Side-chain changes in a minibinder for a Streptomyces SMI1 / KNR4 family protein

The target was an SMI1 / KNR4 family protein from Streptomyces, possibly a single domain of it. Its binding site combined helical surface, strands and neighbouring loops.

Target sequence: MVWWAERFLWDGERPEWTWAPLKSVGPIRFGQSKEEVSAALGEPITAWDAKKYARWYPFDGVGIDTYYDQKTQTLAAVAVDACRGPQVSLDGTPLVGRLPSELETWLKETASTLEDPTLPEYVDGLRFGPRGEPYLLSLGLVLRCQQNGDHARCRPVFLAPQWAMRGQEWIEDLIPDTEWLTY

Starting binder, 71 residues: MTAEELLRRLPYWQRQIVFMYLELAKRKGVRTPEELRELVEARKNLIEGMTEEEKKIFRRVLFEFFEEMVR

Predicted structure:
């Protein structure tokens, strides 16, 4: 019985989405309006409180949270629920719902091929947020964890280029507090 | 050494787990190191990917941050 723990989709139950870094996540594209995202997902916007969802909209039926740039009202971040979201992969490596330890080598190897090691603020080719989150900003990725019962599961957050360029410290001002409390 | 300096000694996947335990402790009203030890044991699957030496270092980091939190 799993009703006392958060429901978790197995790999065969997850839709497969492709990720084009800084451009798109599955069927949705950075720069889209909330209405365009809704159409691309085939999921209606049914929120009753426009102020609550001005910068954020949870598509619970899909298993993602979407975040919108306040100035342009366009999609600027996508967080994938580690338990209920689609599988998102890069070059055949699945990210969603994996144990964090399973992705450490992938993160190190990916960072070494993408980051400029001459920048003085790097540790092992990665940047880290105030809560220990690894950032691969050249890809627009923040690889967060989400609690599922006794396990931590990877919950990736994908960024538009303008948000990725601002770095980790400013992203917390752009994304609502609810994203940073997922455990 | 500061808690932040100690945190940087952990592999990056383990750094988030520190903050996951701290949030769990906050939600459960954990106030003493013994209660935190009990919480870690009850949720030991969060650290199951660590070697015994890694767990030793991890616990030092976690308890330093906990002491700052409950001060």
């Amino acid at each position: 019985m799993v009703w006392w723990a958060e429901r978790f989709l197995w790999d065969g139950e997850r839709p497969e989405w492709t990720w084009a870094p800084l451009k798109s996540v599955g069927p949705i594209r950075f720069g889209q309006s909330k209405e365009e995202v809704s159409a691309a997902l085939g999921e209606p916007i049914t929120a009753w409180d426009a102020k609550k969802y001005a910068r954020w909209y949870p598509f619970d039926g899909v298993g993602i949270d979407t975040y919108y740039d306040q100035k342009t009202q366009t999609l600027a971040a996508v967080a994938v629920d580690a338990c209920r979201g689609p599988q998102v992969s890069l070059d055949g490596t699945p990210l969603v719902g994996r144990l964090p330890s399973e992705l450490e080598t992938w993160l190190k190897e990916t960072a070494s091929t993408l980051e400029d090691p001459t920048l003085p603020e790097y540790v092992d080719g990665l940047r880290f947020g105030p809560r220990g989150e690894p950032y691969l900003l050249s890809l627009g990725l923040v690889l967060r964890c989400q609690q599922n019962g006794d396990h931590a599961r990877c919950r990736p957050v994908f960024l538009a280029p303008q948000w990725a360029m601002r770095g980790q410290e400013w992203i917390e001002d752009l994304i609502p507090d609810t994203e940073w409390l997922t455990y | 050494m500061t808690a932040e300096e100690l945190l940087r000694r952990l592999p990056y996947w383990q750094r988030q787990i520190v903050f996951m335990y701290l949030e769990l402790a906050k939600r459960k009203g954990v106030r003493t190191p013994e209660e935190l030890r009990e919480l870690v044991e009850a949720r030991k699957n969060l650290i199951e990917g660590m070697t015994e030496e890694e767990k030793k270092i991890f616990r030092r980091v976690l308890f330093e941050f906990f002491e700052e939190m409950v001060r």

On the target, P100, S101 and E104 formed a helical patch, while F128, G132 to P134 and L143 to Q147 lay in strands. The site also included loop residues P130 and R131, the stretch from G149 to A152, and the terminal Y183. The binder met this surface with its second helix and a later loop. All structures and binding effects described here were computed, and only experiments could confirm them.

The first candidate carried Q16F and L46R. Binder Q16, in the second helix, had rested against target E133, R144 and C145 and hydrogen-bonded to the L143 backbone, while loop residue L46 had met target D150, H151 and A152. The pair was predicted to weaken binding, so the starting design remained the current lead. No reliable bound arrangement emerged, perhaps because phenylalanine cannot supply glutamine's hydrogen bonds and arginine puts charge into a nonpolar contact.

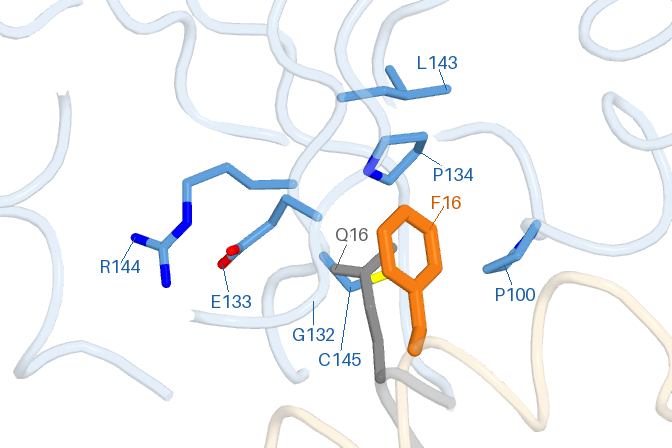
Binder Q16F near target E133, L143, R144 and C145, with the old side chain gray, the new one orange and target residues blue. Throughout, dashed lines are the polar contacts of just the one model drawn; the text follows the consensus of the predictions, so the two can differ.

Next came L7Y and E23D. Binder L7, in the first helix, had made no consistent target contact, and E23, in the second, had leaned on target Y183. Predicted binding strengthened greatly, and both mutations were kept. Yet Y7 only grazed target G132, and D23 only brushed target R131 and Y183, so the contacts did not explain the gain.

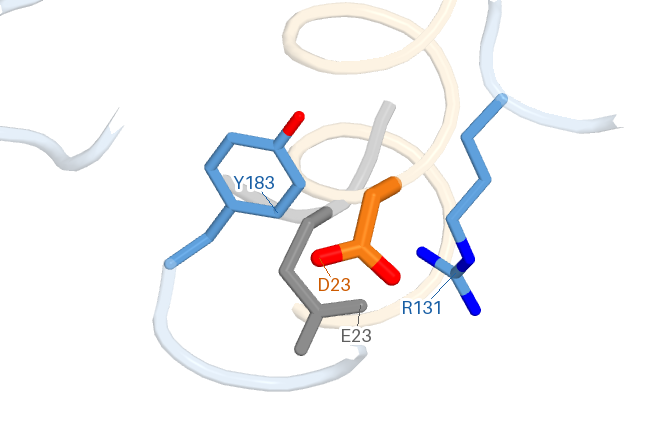
Binder E23D beside target R131 and Y183.

R43Y and N45G changed the binder loop. R43 had formed a hydrogen bond with target Q147 and a salt bridge with D150, and N45 had lain against target D150 and H151. This candidate was predicted to strengthen binding and became the current lead. Y43 settled against target D150, and G45 made a backbone hydrogen bond to it, although binder M20 lost touch with target C145. Glycine's backbone freedom may have helped the loop fit, but neither mutation was tested alone.

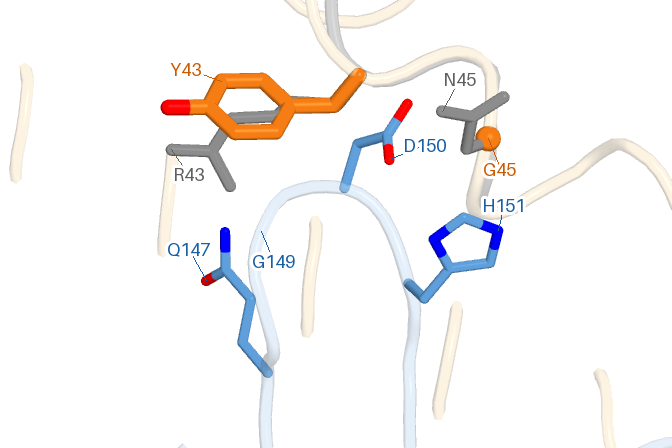
Binder R43Y and N45G with target Q147, G149, D150 and H151.

D23S and Y43F altered binder residues that had touched target Y183 and D150, respectively. Predicted binding was essentially unchanged, and neither was adopted. S23 kept its contact and added a hydrogen bond to the target Y183 backbone, while F43 still met target D150. Unless the effects cancelled, neither the charge of D23 nor the hydroxyl of Y43 seemed important.

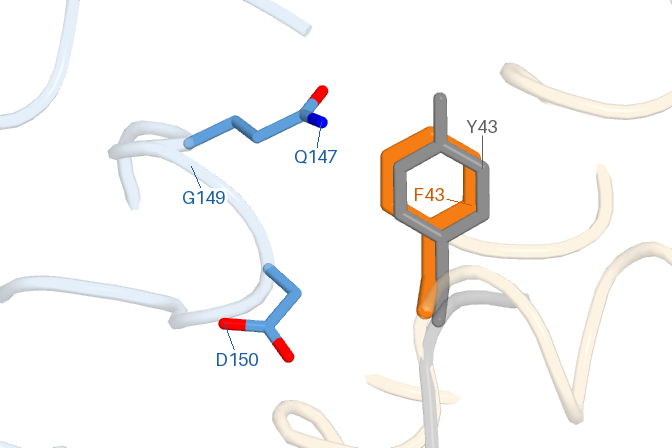
Binder Y43F near target Q147, G149 and D150.

Y12G and I17V both fell in the binder's second helix. Y12 had spread across target E104, L107, K108, L126 and F128, whereas I17 had scarcely reached target A152. Together they were predicted to strengthen binding, and both entered the current lead. G12 retained only a backbone hydrogen bond to target E104, and V17 remained marginal. Elsewhere, binder Y7 and Q16 gained hydrogen bonds to the backbones of target P130 and R131, respectively, and binder F19 reached target Y183. Binder W13 lost its packing against target E104, as did binder Y43 against target D150. Less bulk may have let the helix settle into a better position.

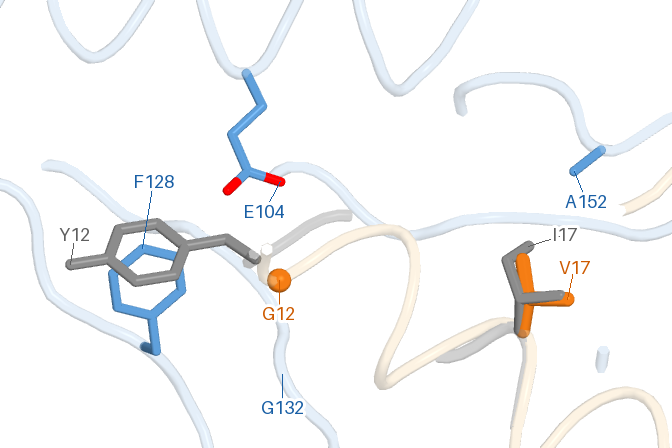
Binder Y12G and I17V near target E104, F128, G132 and A152, with the old binder laid onto the new pose.

The following candidate combined G12Y with Q16R. Binder G12 had bonded to target E104, and Q16 had nestled among target G132, E133, R144 and C145, hydrogen-bonding to the backbones of R131, L143 and C145. A large weakening of binding was predicted, and the current lead stood. No dependable complex was obtained. Earlier designs had accommodated Y12, which suggested, without proving, that arginine fitted poorly in glutamine's place.

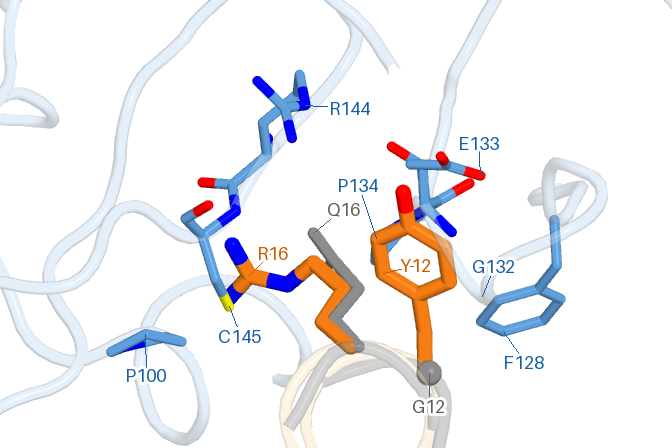
Binder Q16R and G12Y laid onto the earlier pose, near target F128, E133, R144 and C145.

Q16D and L46N replaced that same glutamine and the binder leucine that had covered target H151 and A152. They were predicted to weaken binding sharply and were dropped. The binder could not be placed with confidence. Aspartate is shorter than glutamine and lacks its amide donor, and asparagine is more polar than leucine, so either could have been responsible.

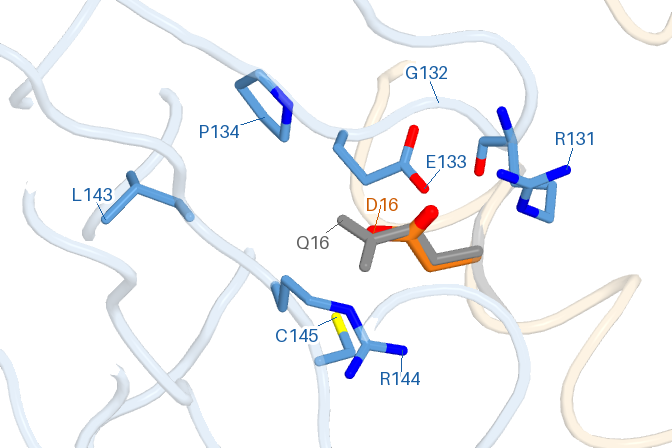
Binder Q16D laid onto the earlier pose, among target R131, E133, L143, R144 and C145.

F19I and Y43Q exchanged aromatic binder residues: F19, in the second helix, had contacted target R131 and Y183, and Y43 had rested on target G149. Modelled binding was much weaker, leaving the current lead in place. I19 met only target R131, and Q43 skimmed target Q147, G149 and D150. The flat rings had plausibly covered surface that their replacements could not.

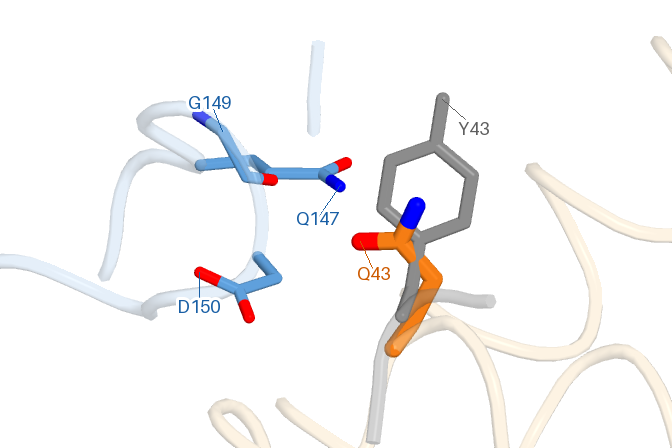
Binder Y43Q beside target Q147, G149 and D150.

F19A removed the ring lying against target R131 and Y183, and L24E charged a second-helix position that had lightly touched target Q147. This pair was predicted to weaken binding greatly and was set aside. Its docking was uncertain, but the loss of nonpolar surface at either position was a possible cause.

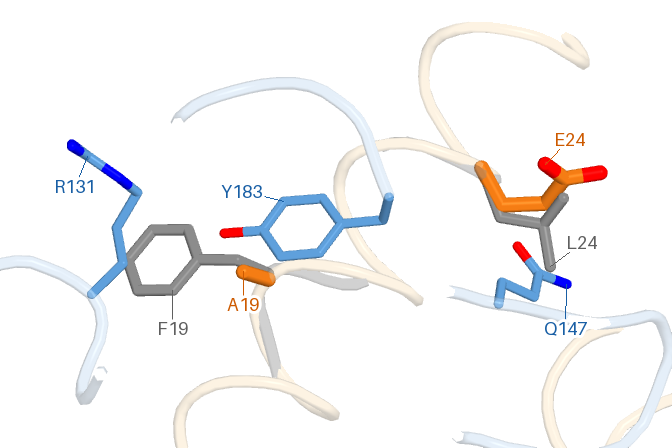
Binder F19A and L24E laid onto the earlier pose, near target R131, Q147 and Y183.

R15A and R27G also lay in the second helix, where binder R15 had pressed against target F128 and G132, and R27 had hydrogen-bonded to target Q147. Predicted binding fell steeply, so neither was retained. A15 hardly reached the target, G27 made no lasting contact, and backbone hydrogen bonds to target E104 and R131 disappeared. New contacts with target G132, D150 and T182 apparently did not compensate. The long arginines may have steadied the helix along the site.

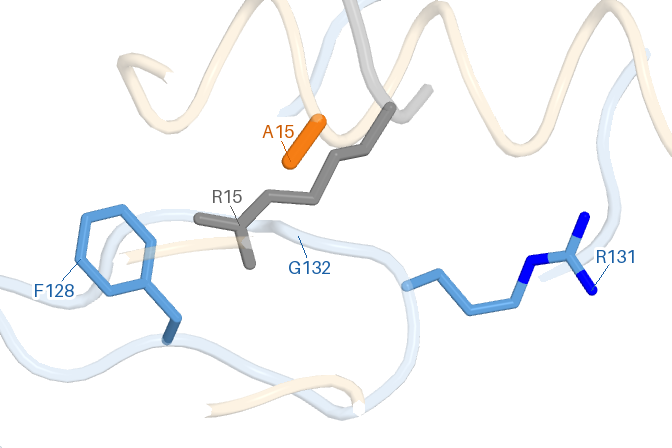
Binder R15A near target F128, R131 and G132.

Another candidate paired F19E with L46M, changing the binder's contacts with target R131 and Y183 and with H151 and A152. It was predicted to bind far more weakly than the current lead and was discarded. No trustworthy bound structure resulted. Glutamate might in principle pair with target R131, but this position seemed to need a ring more than a charge; methionine's share was unknown.

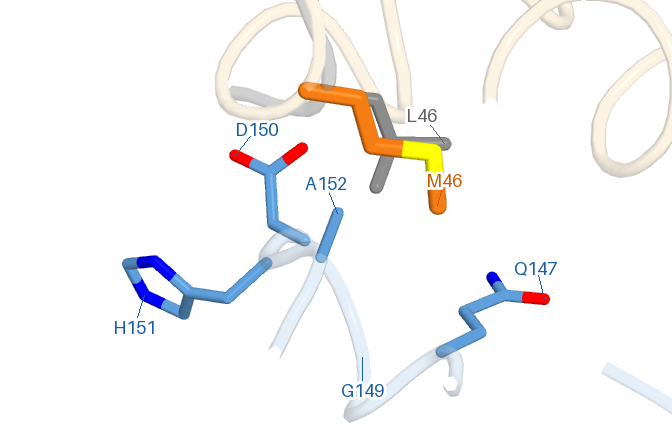
Binder L46M laid onto the earlier pose, beside target D150, H151 and A152.

F19M and L46F kept both binder positions hydrophobic, one facing target R131 and Y183 and the other H151 and A152. The prediction was again much weaker binding, and the current lead stayed. M19 touched only target R131. F46 met target Q147, D150 and H151 but not A152, and the loop's hydrogen bonds to D150 were rearranged. Hydrophobic character alone appeared insufficient without a matching shape.

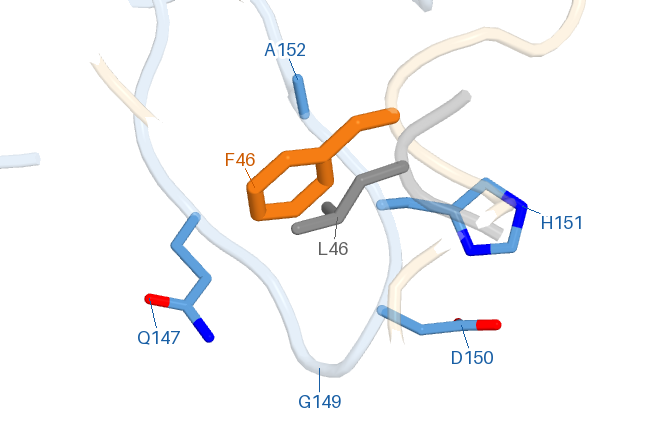
Binder L46F with target Q147, D150, H151 and A152.

F19I and L46A put smaller side chains in place of the ring on target R131 and Y183 and the leucine on H151 and A152. They were predicted to weaken binding substantially and were not kept. I19 held target Y183 but lost R131, and A46 made only a backbone hydrogen bond with target D150. Binder M20 also lost target C145, and binder K44 its bond to target D150. In both candidates containing it, I19 seemed unable to span the surface that phenylalanine had.

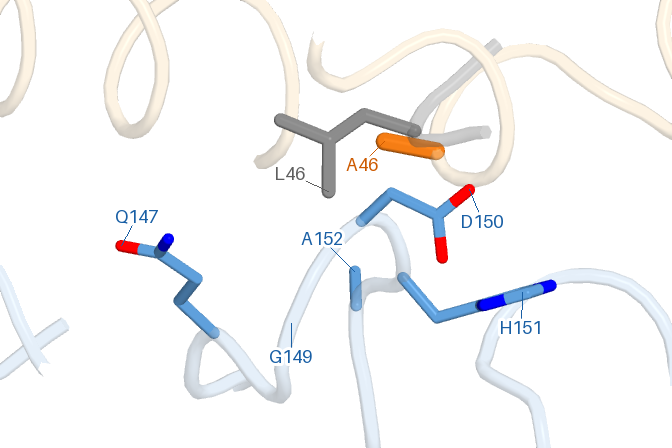
Binder L46A near target D150, H151 and A152.

R15K and G45A altered the binder arginine on target F128 and G132 and the glycine bonded to target D150. Computed binding weakened greatly, and both were rejected. No clear binding mode was found. Lysine lacks arginine's flat guanidinium group, and alanine restricts backbone shape, so even these conservative mutations could have disturbed the fit.

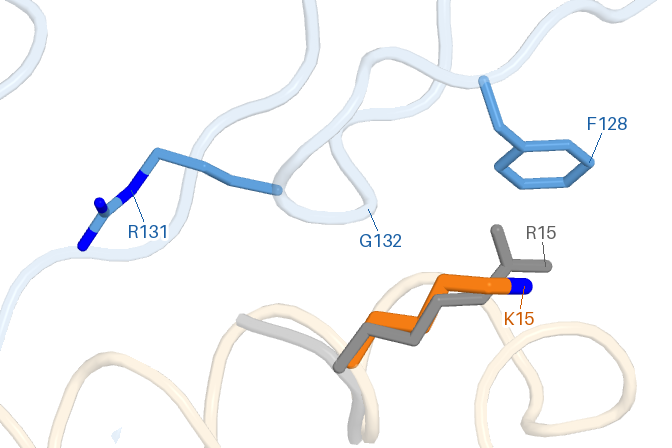
Binder R15K beside target F128, R131 and G132.

D23Y and G45R added bulk where binder D23 had touched target Y183 and G45 had bonded to target D150. The combination was predicted to weaken binding severely, and the current lead was unchanged. With no reliable placement to inspect, crowding at either position remained only a possible explanation.

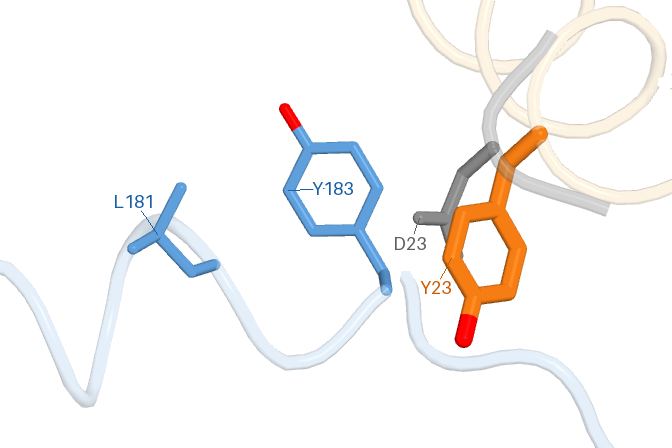
Binder D23Y near target L181 and Y183.

The best design was therefore the fifth candidate, carrying L7Y, Y12G, I17V, E23D, R43Y and N45G. It had a confidently modelled interface and was predicted to bind far more strongly than the starting design.

Final binder: MTAEELYRRLPGWQRQVVFMYLDLAKRKGVRTPEELRELVEAYKGLIEGMTEEEKKIFRRVLFEFFEEMVR

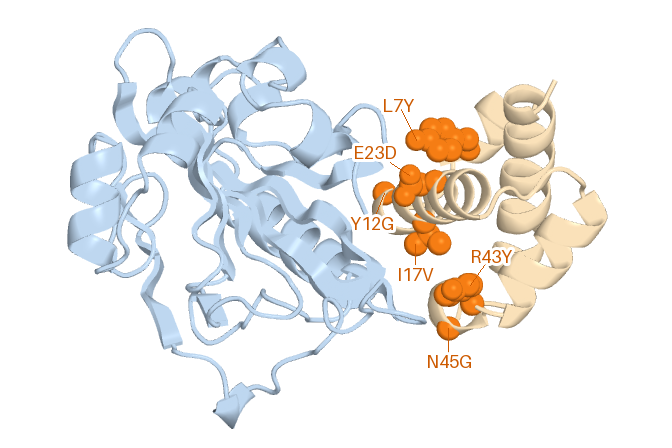
The whole final complex, with the target pale blue, the binder pale orange and side chains that differ from the start as orange spheres.

The predictions favored a binder helix with glutamine at 16 to hydrogen-bond with the target's strand backbone, phenylalanine at 19 to span target R131 and Y183, and arginines at 15 and 27 to reach target F128 and Q147. Binder W13, on target P100 and S101, and binder M20, on target C145, Q147, A152 and Y183, contributed contacts but were never varied. In the binder loop, the favored arrangement was glycine at 45, backbone hydrogen bonds to target D150, and leucine at 46 against target H151 and A152. Small residues at binder positions 12, 17 and 23 and aromatic ones at 7 and 43 accompanied the predicted gains. The predictions argued against replacing binder R15, Q16, F19 or L46, even with similar residues, and against enlarging positions 23 and 45. Because the mutations came in pairs, each single-position preference remained an inference.